Designing a minibinder against an AraC family transcriptional regulator

A phenylalanine on one of the target's helices stood out at this site, flanked by methionine, isoleucine and serine, with strands and a tyrosine-rich loop completing the surface. The target was an AraC family transcriptional regulator from a Chitinophagaceae bacterium, possibly just one domain of it.

Target sequence: MTIQEFKELDRTQQIMKFFSGVEVGKFEQDGILTECKQVDDFFVEYKIKITDYYQLGMECHSDTNLLAKYISPNQHIQSGNTGIR

Starting binder sequence: MRLAIMRTKELTDLVKGKVKGVDPEAEADANAVEKMYNDFVAAGSTDKEKLKEIAAKLLIVAEDFQKNHGTPAAKELNKQAYFAARGIFDLINQ

Predicted starting complex, target first:
Amino acid sequence: MTIQEFKELDRTQQIMKFFSGVEVGKFEQDGILTECKQVDDFFVEYKIKITDYYQLGMECHSDTNLLAKYISPNQHIQSGNTGIR
Amino acid sequence: MRLAIMRTKELTDLVKGKVKGVDPEAEADANAVEKMYNDFVAAGSTDKEKLKEIAAKLLIVAEDFQKNHGTPAAKELNKQAYFAARGIFDLINQ
């Protein structure tokens, strides 16, 4: 599935694909919880306000540069974090 | 799978109960998802993708209810639905 095909899915199918995706990471900053999962060959970020759990939406990215924020804090230069259980 | 089915029934009842008499559109949506759940059970409670669909639709009802009403009760329902749906997916995907 491509990013364009994902964006054309209805909300139900988008949630199903996201929640069944492969966990990349999550972080919480400025009252927003962001979860990133890999769906096929692209990444989806799901964002929620932690104060009231209001869903801010999903953002799709093919660019691996955004993944650095999920990996960088913990010795990413010494070894790869993806694929390690 | 049995726990995921039970959690989905609990979530269906929770969402339906919280929107009933408050928002006719949300109530109609919750009733439609309850019918999907009952049909899933009548078909033998085996279709994992259908159960995922039901959980996702329950979360959507709660999300829309919060967006339309914004009350403390609606916010609490949305929080409960978010964690319940995630837990249901985790149980199904084990």

The 94-residue binder met the site with its third and fourth helices. The structures here were computed, so every effect on binding is a prediction rather than a measurement. Each design was built on the running best and compared with it. Edits always name binder residues.

The first design was A56Q/E63Q/K67E. A56 had rested against target I15. E63 had formed a salt bridge with target R11, hydrogen bonded to Y46 and touched Q55, while K67 lay against Y54, near R11. Together the edits were predicted to make binding much worse. No reliable pose emerged, so there were no new contacts to interpret and no single edit to blame. The starting binder remained the running best.

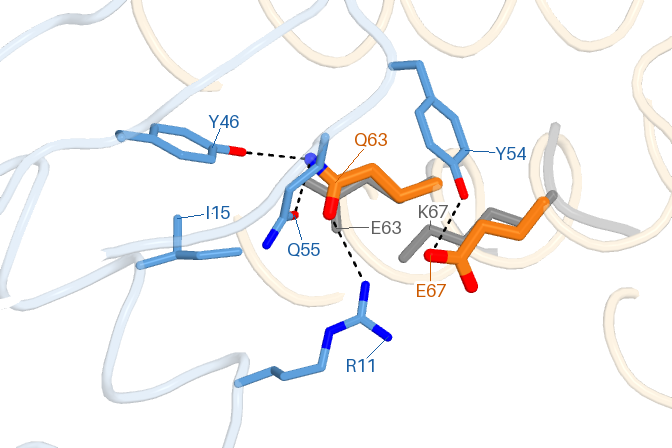
E63Q and K67E near target R11, Y46, Y54 and Q55, with old side chains gray, new ones orange and target residues blue. In every panel, a dashed line is a polar contact in that particular model; a bond that most other predictions lack is treated as absent in the text.

A56L on its own enlarged the alanine facing target I15. The model suggested that this hindered recognition, and it was dropped. The leucine reached target I15, M16 and F19, but binder K52, E53 and L59 lost their contacts with S20, M16 and F19, respectively. The larger side chain probably made room for itself at its neighbors' expense.

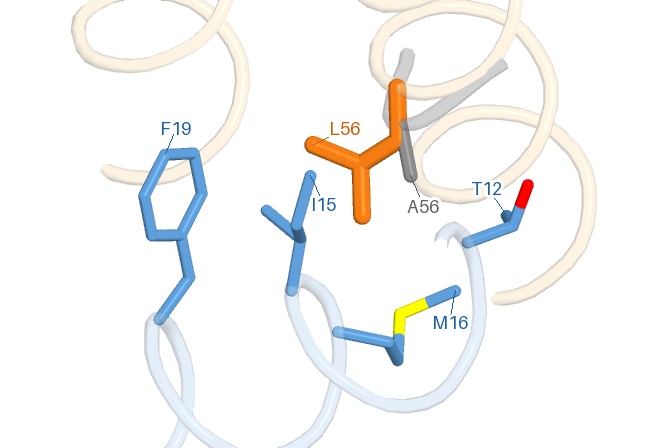
A56L beside target T12, I15, M16 and F19.

N93D changed a residue near the end of helix 4 that had only grazed target F19 and S20. Basically, it pushed predicted binding upward and became the running best. D93 hydrogen bonded to target S20, and binder N78 gained a hydrogen bond to the backbone of target D52. A carboxylate accepts hydrogen bonds more strongly than an amide, which plausibly suited the serine hydroxyl.

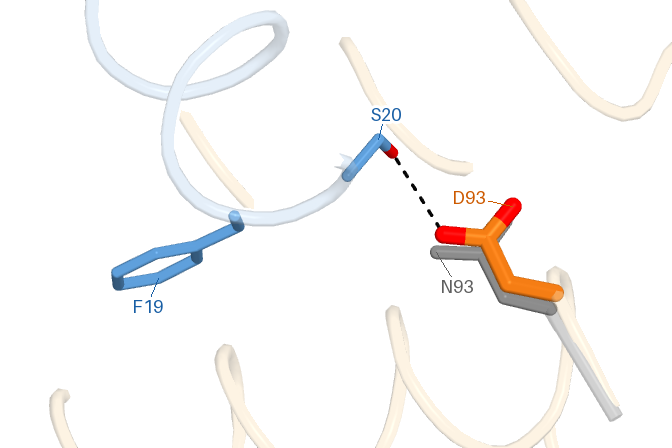
N93D beside target F19 and S20.

F89N replaced a ring that had sat against target M16 and F19. This binder was predicted to bind worse and was set aside. The asparagine kept only F19, and farther away, binder Q66, N78 and Y82 lost contacts with the target's D52 and Y53. A small polar amide was probably a poor cover for this greasy patch.

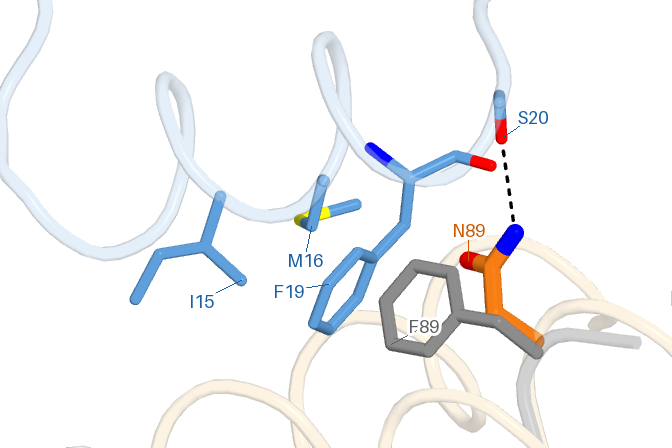
F89N with target I15, M16, F19 and S20.

F83L altered the phenylalanine leaning on target Y53. The model suggested no real effect on recognition, so F83 stayed. Leucine lay against the same tyrosine, implying that hydrophobic contact there did not require an aromatic ring.

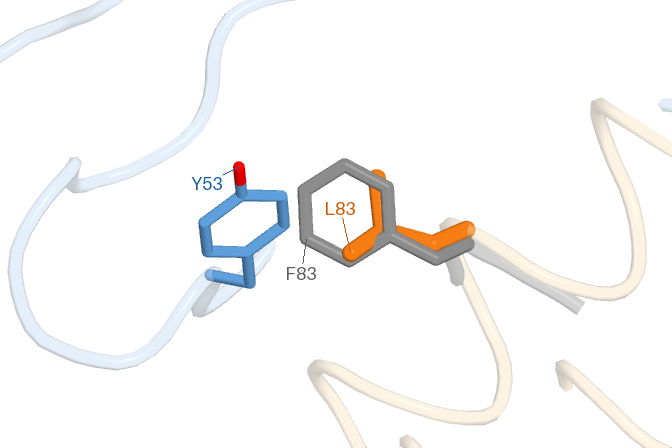
F83L next to target Y53.

Next came Q66Y. In the running best, the glutamine had hydrogen bonded to target D52 and touched Y54. Predicted binding went essentially nowhere, and the edit was not kept. The tyrosine preserved both interactions and added packing against D52, but binder Y82 lost its hydrogen bond to target E35. Gains and losses may have canceled out.

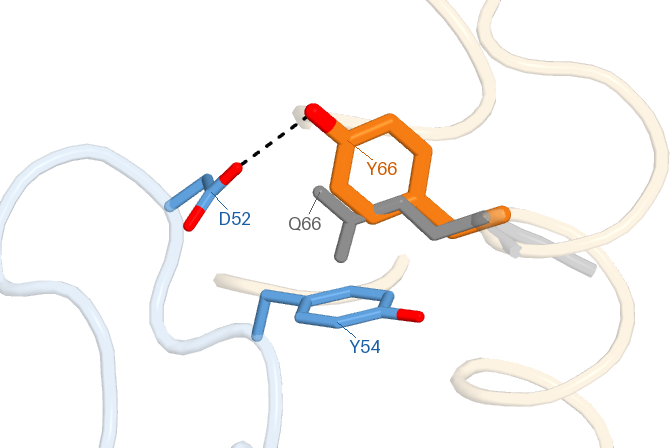
Q66Y with target D52 and Y54.

R86K swapped out an arginine that had formed a salt bridge with target E35 while sitting close to the like-charged K26. The binder was expected to bind no differently, and R86 was retained. Lysine reproduced both the bridge and the awkward neighbor, so either positive side chain appeared to serve.

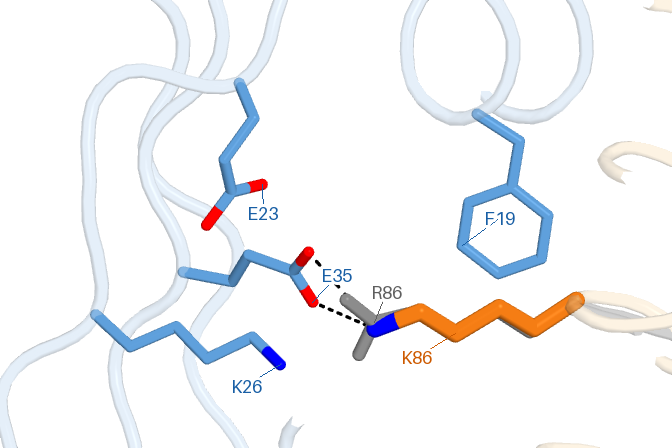
R86K among target F19, E23, K26 and E35.

L59W changed a leucine that had nestled against target F19. The model suggested that this severely hindered recognition, and it was discarded. Tryptophan touched target I15, F19 and Y46, while binder E63 lost its hydrogen bond to Y46. The indole was probably too bulky for the space. As at position 56, touching more of the target did not mean fitting it better.

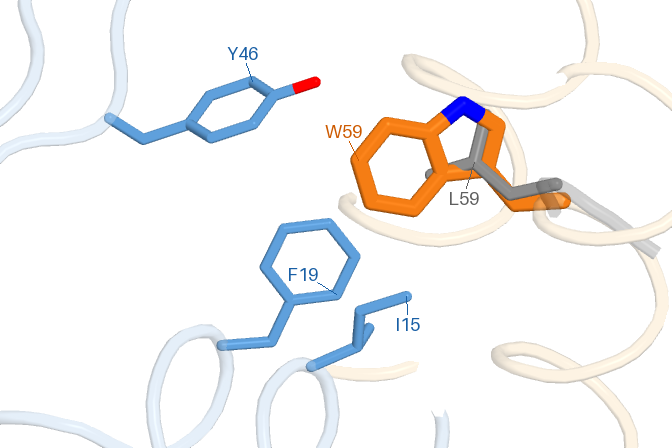
L59W with target I15, F19 and Y46.

The following design was E63L/Q66K/D93N. E63 had engaged target R11, Y46 and Q55, Q66 had contacted D52 and Y54, and D93 had bonded to S20. The combination pushed predicted binding down and was not carried forward. L63 kept only Q55, K66 formed a salt bridge with D52, and N93 went back to brushing F19 and S20. Undoing the earlier gain at 93 likely contributed, although the edits could not be separated here.

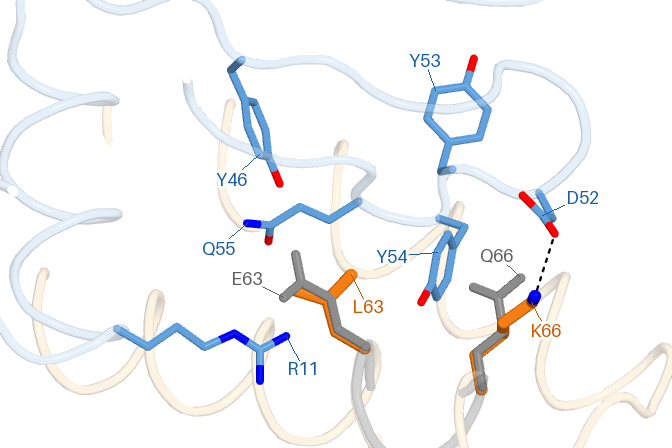
E63L and Q66K near target R11, Y46, D52, Y54 and Q55.

N31D/E63M/R86K combined a change at N31, which had no stable contact with the target, with changes to the partners of target R11 and E35. Predicted binding was about the same, and the running best stood. D31 still made no steady contact, and K86 kept the E35 bridge. M63 touched Q55 but gave up the R11 salt bridge and the Y46 hydrogen bond. Those interactions therefore seemed dispensable, unless the accompanying edits compensated.

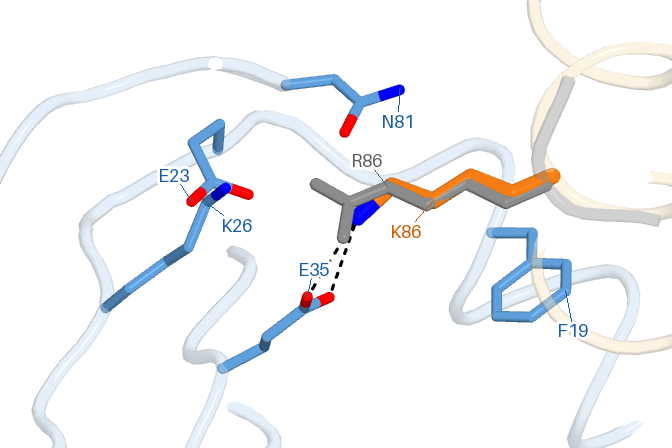
R86K, one edit of this design, near target F19, K26 and E35.

In K79E/A85K/D93G, the old lysine had lain against target Y53, the alanine had skimmed F19, and the aspartate had bonded to S20. The model suggested much poorer recognition, so none of these edits was kept. E79 still touched Y53 and K85 pressed on F19, but G93 made no lasting contact. Binder L59 lost F19, and Q66 and N78 lost their hydrogen bonds to target D52. Crowding at F19, a new negative charge near D52 and the missing S20 bond were all plausible causes.

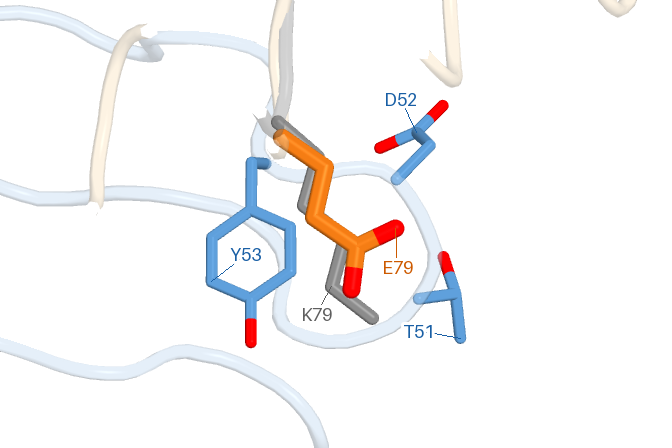
K79E, one edit of this design, beside target T51, D52 and Y53.

E63H/Q66D/F89I revisited the glutamate that engaged target R11, Y46 and Q55, the glutamine at D52 and Y54, and the phenylalanine over M16 and F19. This set moved predicted binding upward and became the running best. H63 settled against Y54 and Q55 and hydrogen bonded to the Q55 backbone. I89 kept F19, while binder K52 picked up M16, and E53 and A56 reached T12.

No edit could be credited individually, and the contacts explained the gain only partly, since D66 sat near the like-charged target D52. Isoleucine at 89 gave up M16 just as asparagine had, which hinted that staying hydrophobic against F19 mattered more than reaching the methionine.

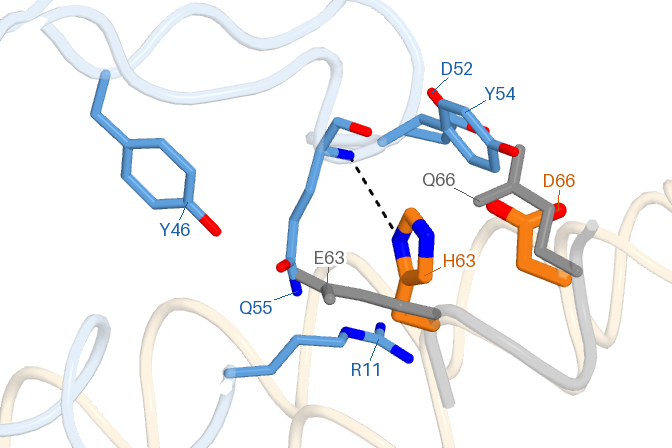
E63H and Q66D with target R11, Y46, D52, Y54 and Q55.

I60Y replaced an isoleucine that had contacted target R11, T12 and I15. The binder was predicted to bind better, and the edit joined the running best. Tyrosine retained those neighbors and extended to Q55, both packing against it and hydrogen bonding to it. Some contacts disappeared, including the bond from binder H63 to the Q55 backbone. Still, a ring tipped with a hydroxyl seemed well matched to a spot with nonpolar surface on one side and a polar partner on the other.

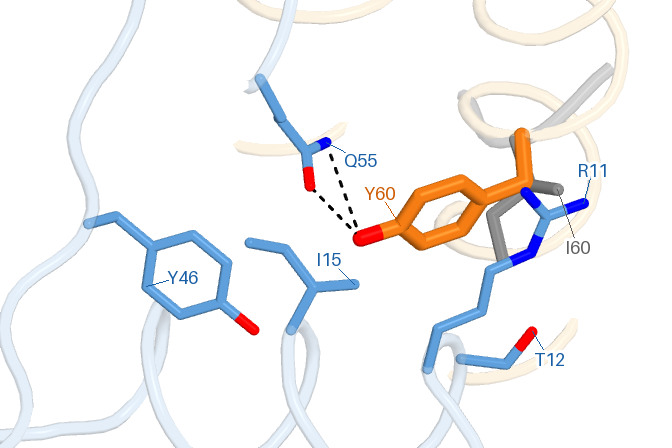
I60Y among target R11, T12, I15, Y46 and Q55.

A85P changed the helix 4 alanine that only just reached target F19. The model suggested a large loss of recognition, and A85 stayed. Proline hardly touched F19 either, but binder K75 and K79 lost their contacts with target D52, including a backbone-to-backbone hydrogen bond from K79. Proline lacks the amide hydrogen a helix relies on, so it probably distorted helix 4 and loosened its hold on the target loop.

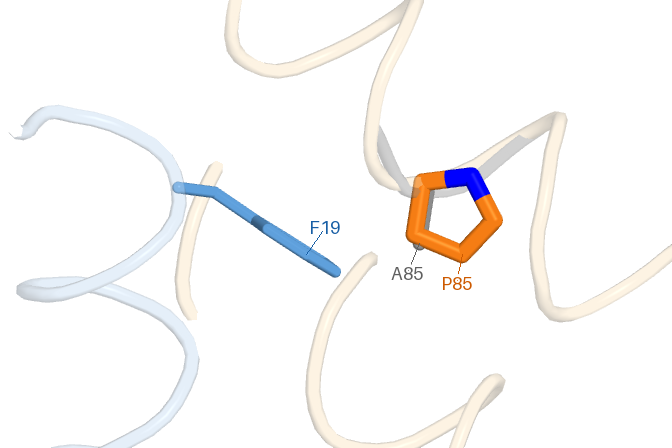
A85P next to target F19.

E49S altered a helix 3 glutamate that formed a salt bridge with target K17 in the running best. Predicted binding fell sharply, and the edit was dropped. The short, neutral serine merely brushed target M16, and farther along the helix, binder Y60 lost T12, I15 and its hydrogen bond to Q55. The salt bridge may have helped hold the whole helix in position.

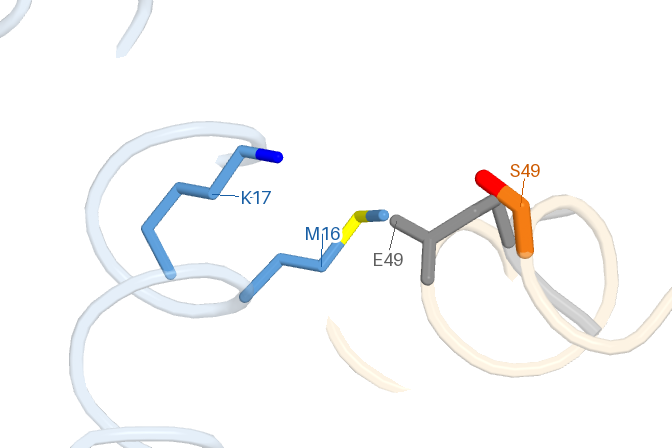
E49S with target M16 and K17.

R86K was then tried in this newer background, where the arginine lay against target F19 and paired with E35. Again the binder was expected to bind no differently, and R86 stayed. This time lysine kept F19 but lost the salt bridge and came near the like-charged target K37. That the prediction held steady suggested the E35 bridge was not essential.

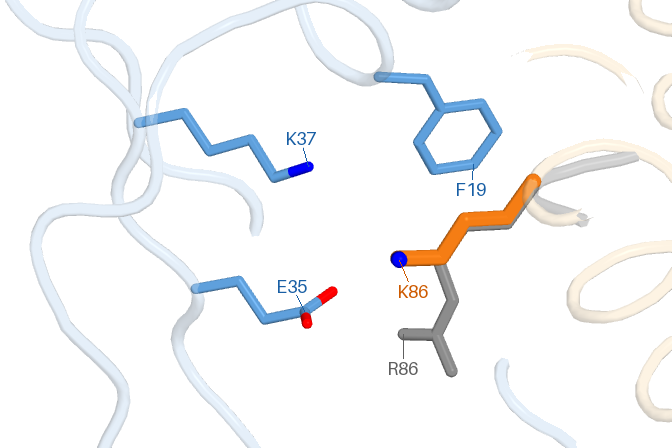
R86K with target F19, E35 and K37.

The best design overall carried I60Y/E63H/Q66D/F89I/N93D. It was predicted to bind far better than the starting binder, with a confidently modeled interface.

Final binder sequence: MRLAIMRTKELTDLVKGKVKGVDPEAEADANAVEKMYNDFVAAGSTDKEKLKEIAAKLLYVAHDFDKNHGTPAAKELNKQAYFAARGIIDLIDQ

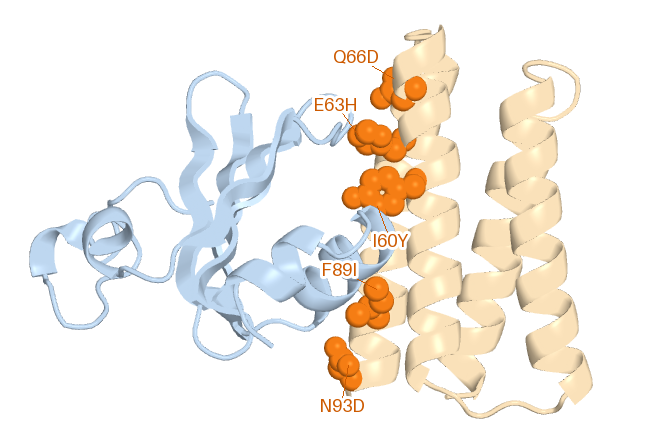
The whole final complex, with the target pale blue, the binder pale orange and side chains that differ from the start shown as orange spheres.

Taken together, the predictions favored snug, largely hydrophobic cover for target F19, supplied by binder L59, Y82 and I89, with polar anchors around it. Those anchors were an acid at binder 49 for target K17, an aspartate at 93 for S20, and a tyrosine at 60 spanning R11, T12, I15 and Q55. Binder K75, N78 and K79 held the target loop at D52 and Y53, and D64 paired with R11, though none of these was varied alone.

There was more freedom at binder 83, which took phenylalanine or leucine, at 86, which took arginine or lysine, and at 66, where tyrosine matched glutamine. Histidine at 63 and aspartate at 66 were favored only as a package with I89. The predictions argued against extra bulk at 56 or 59, a small polar residue at 89, proline at 85 within helix 4, and giving up the acids at 49 and 93.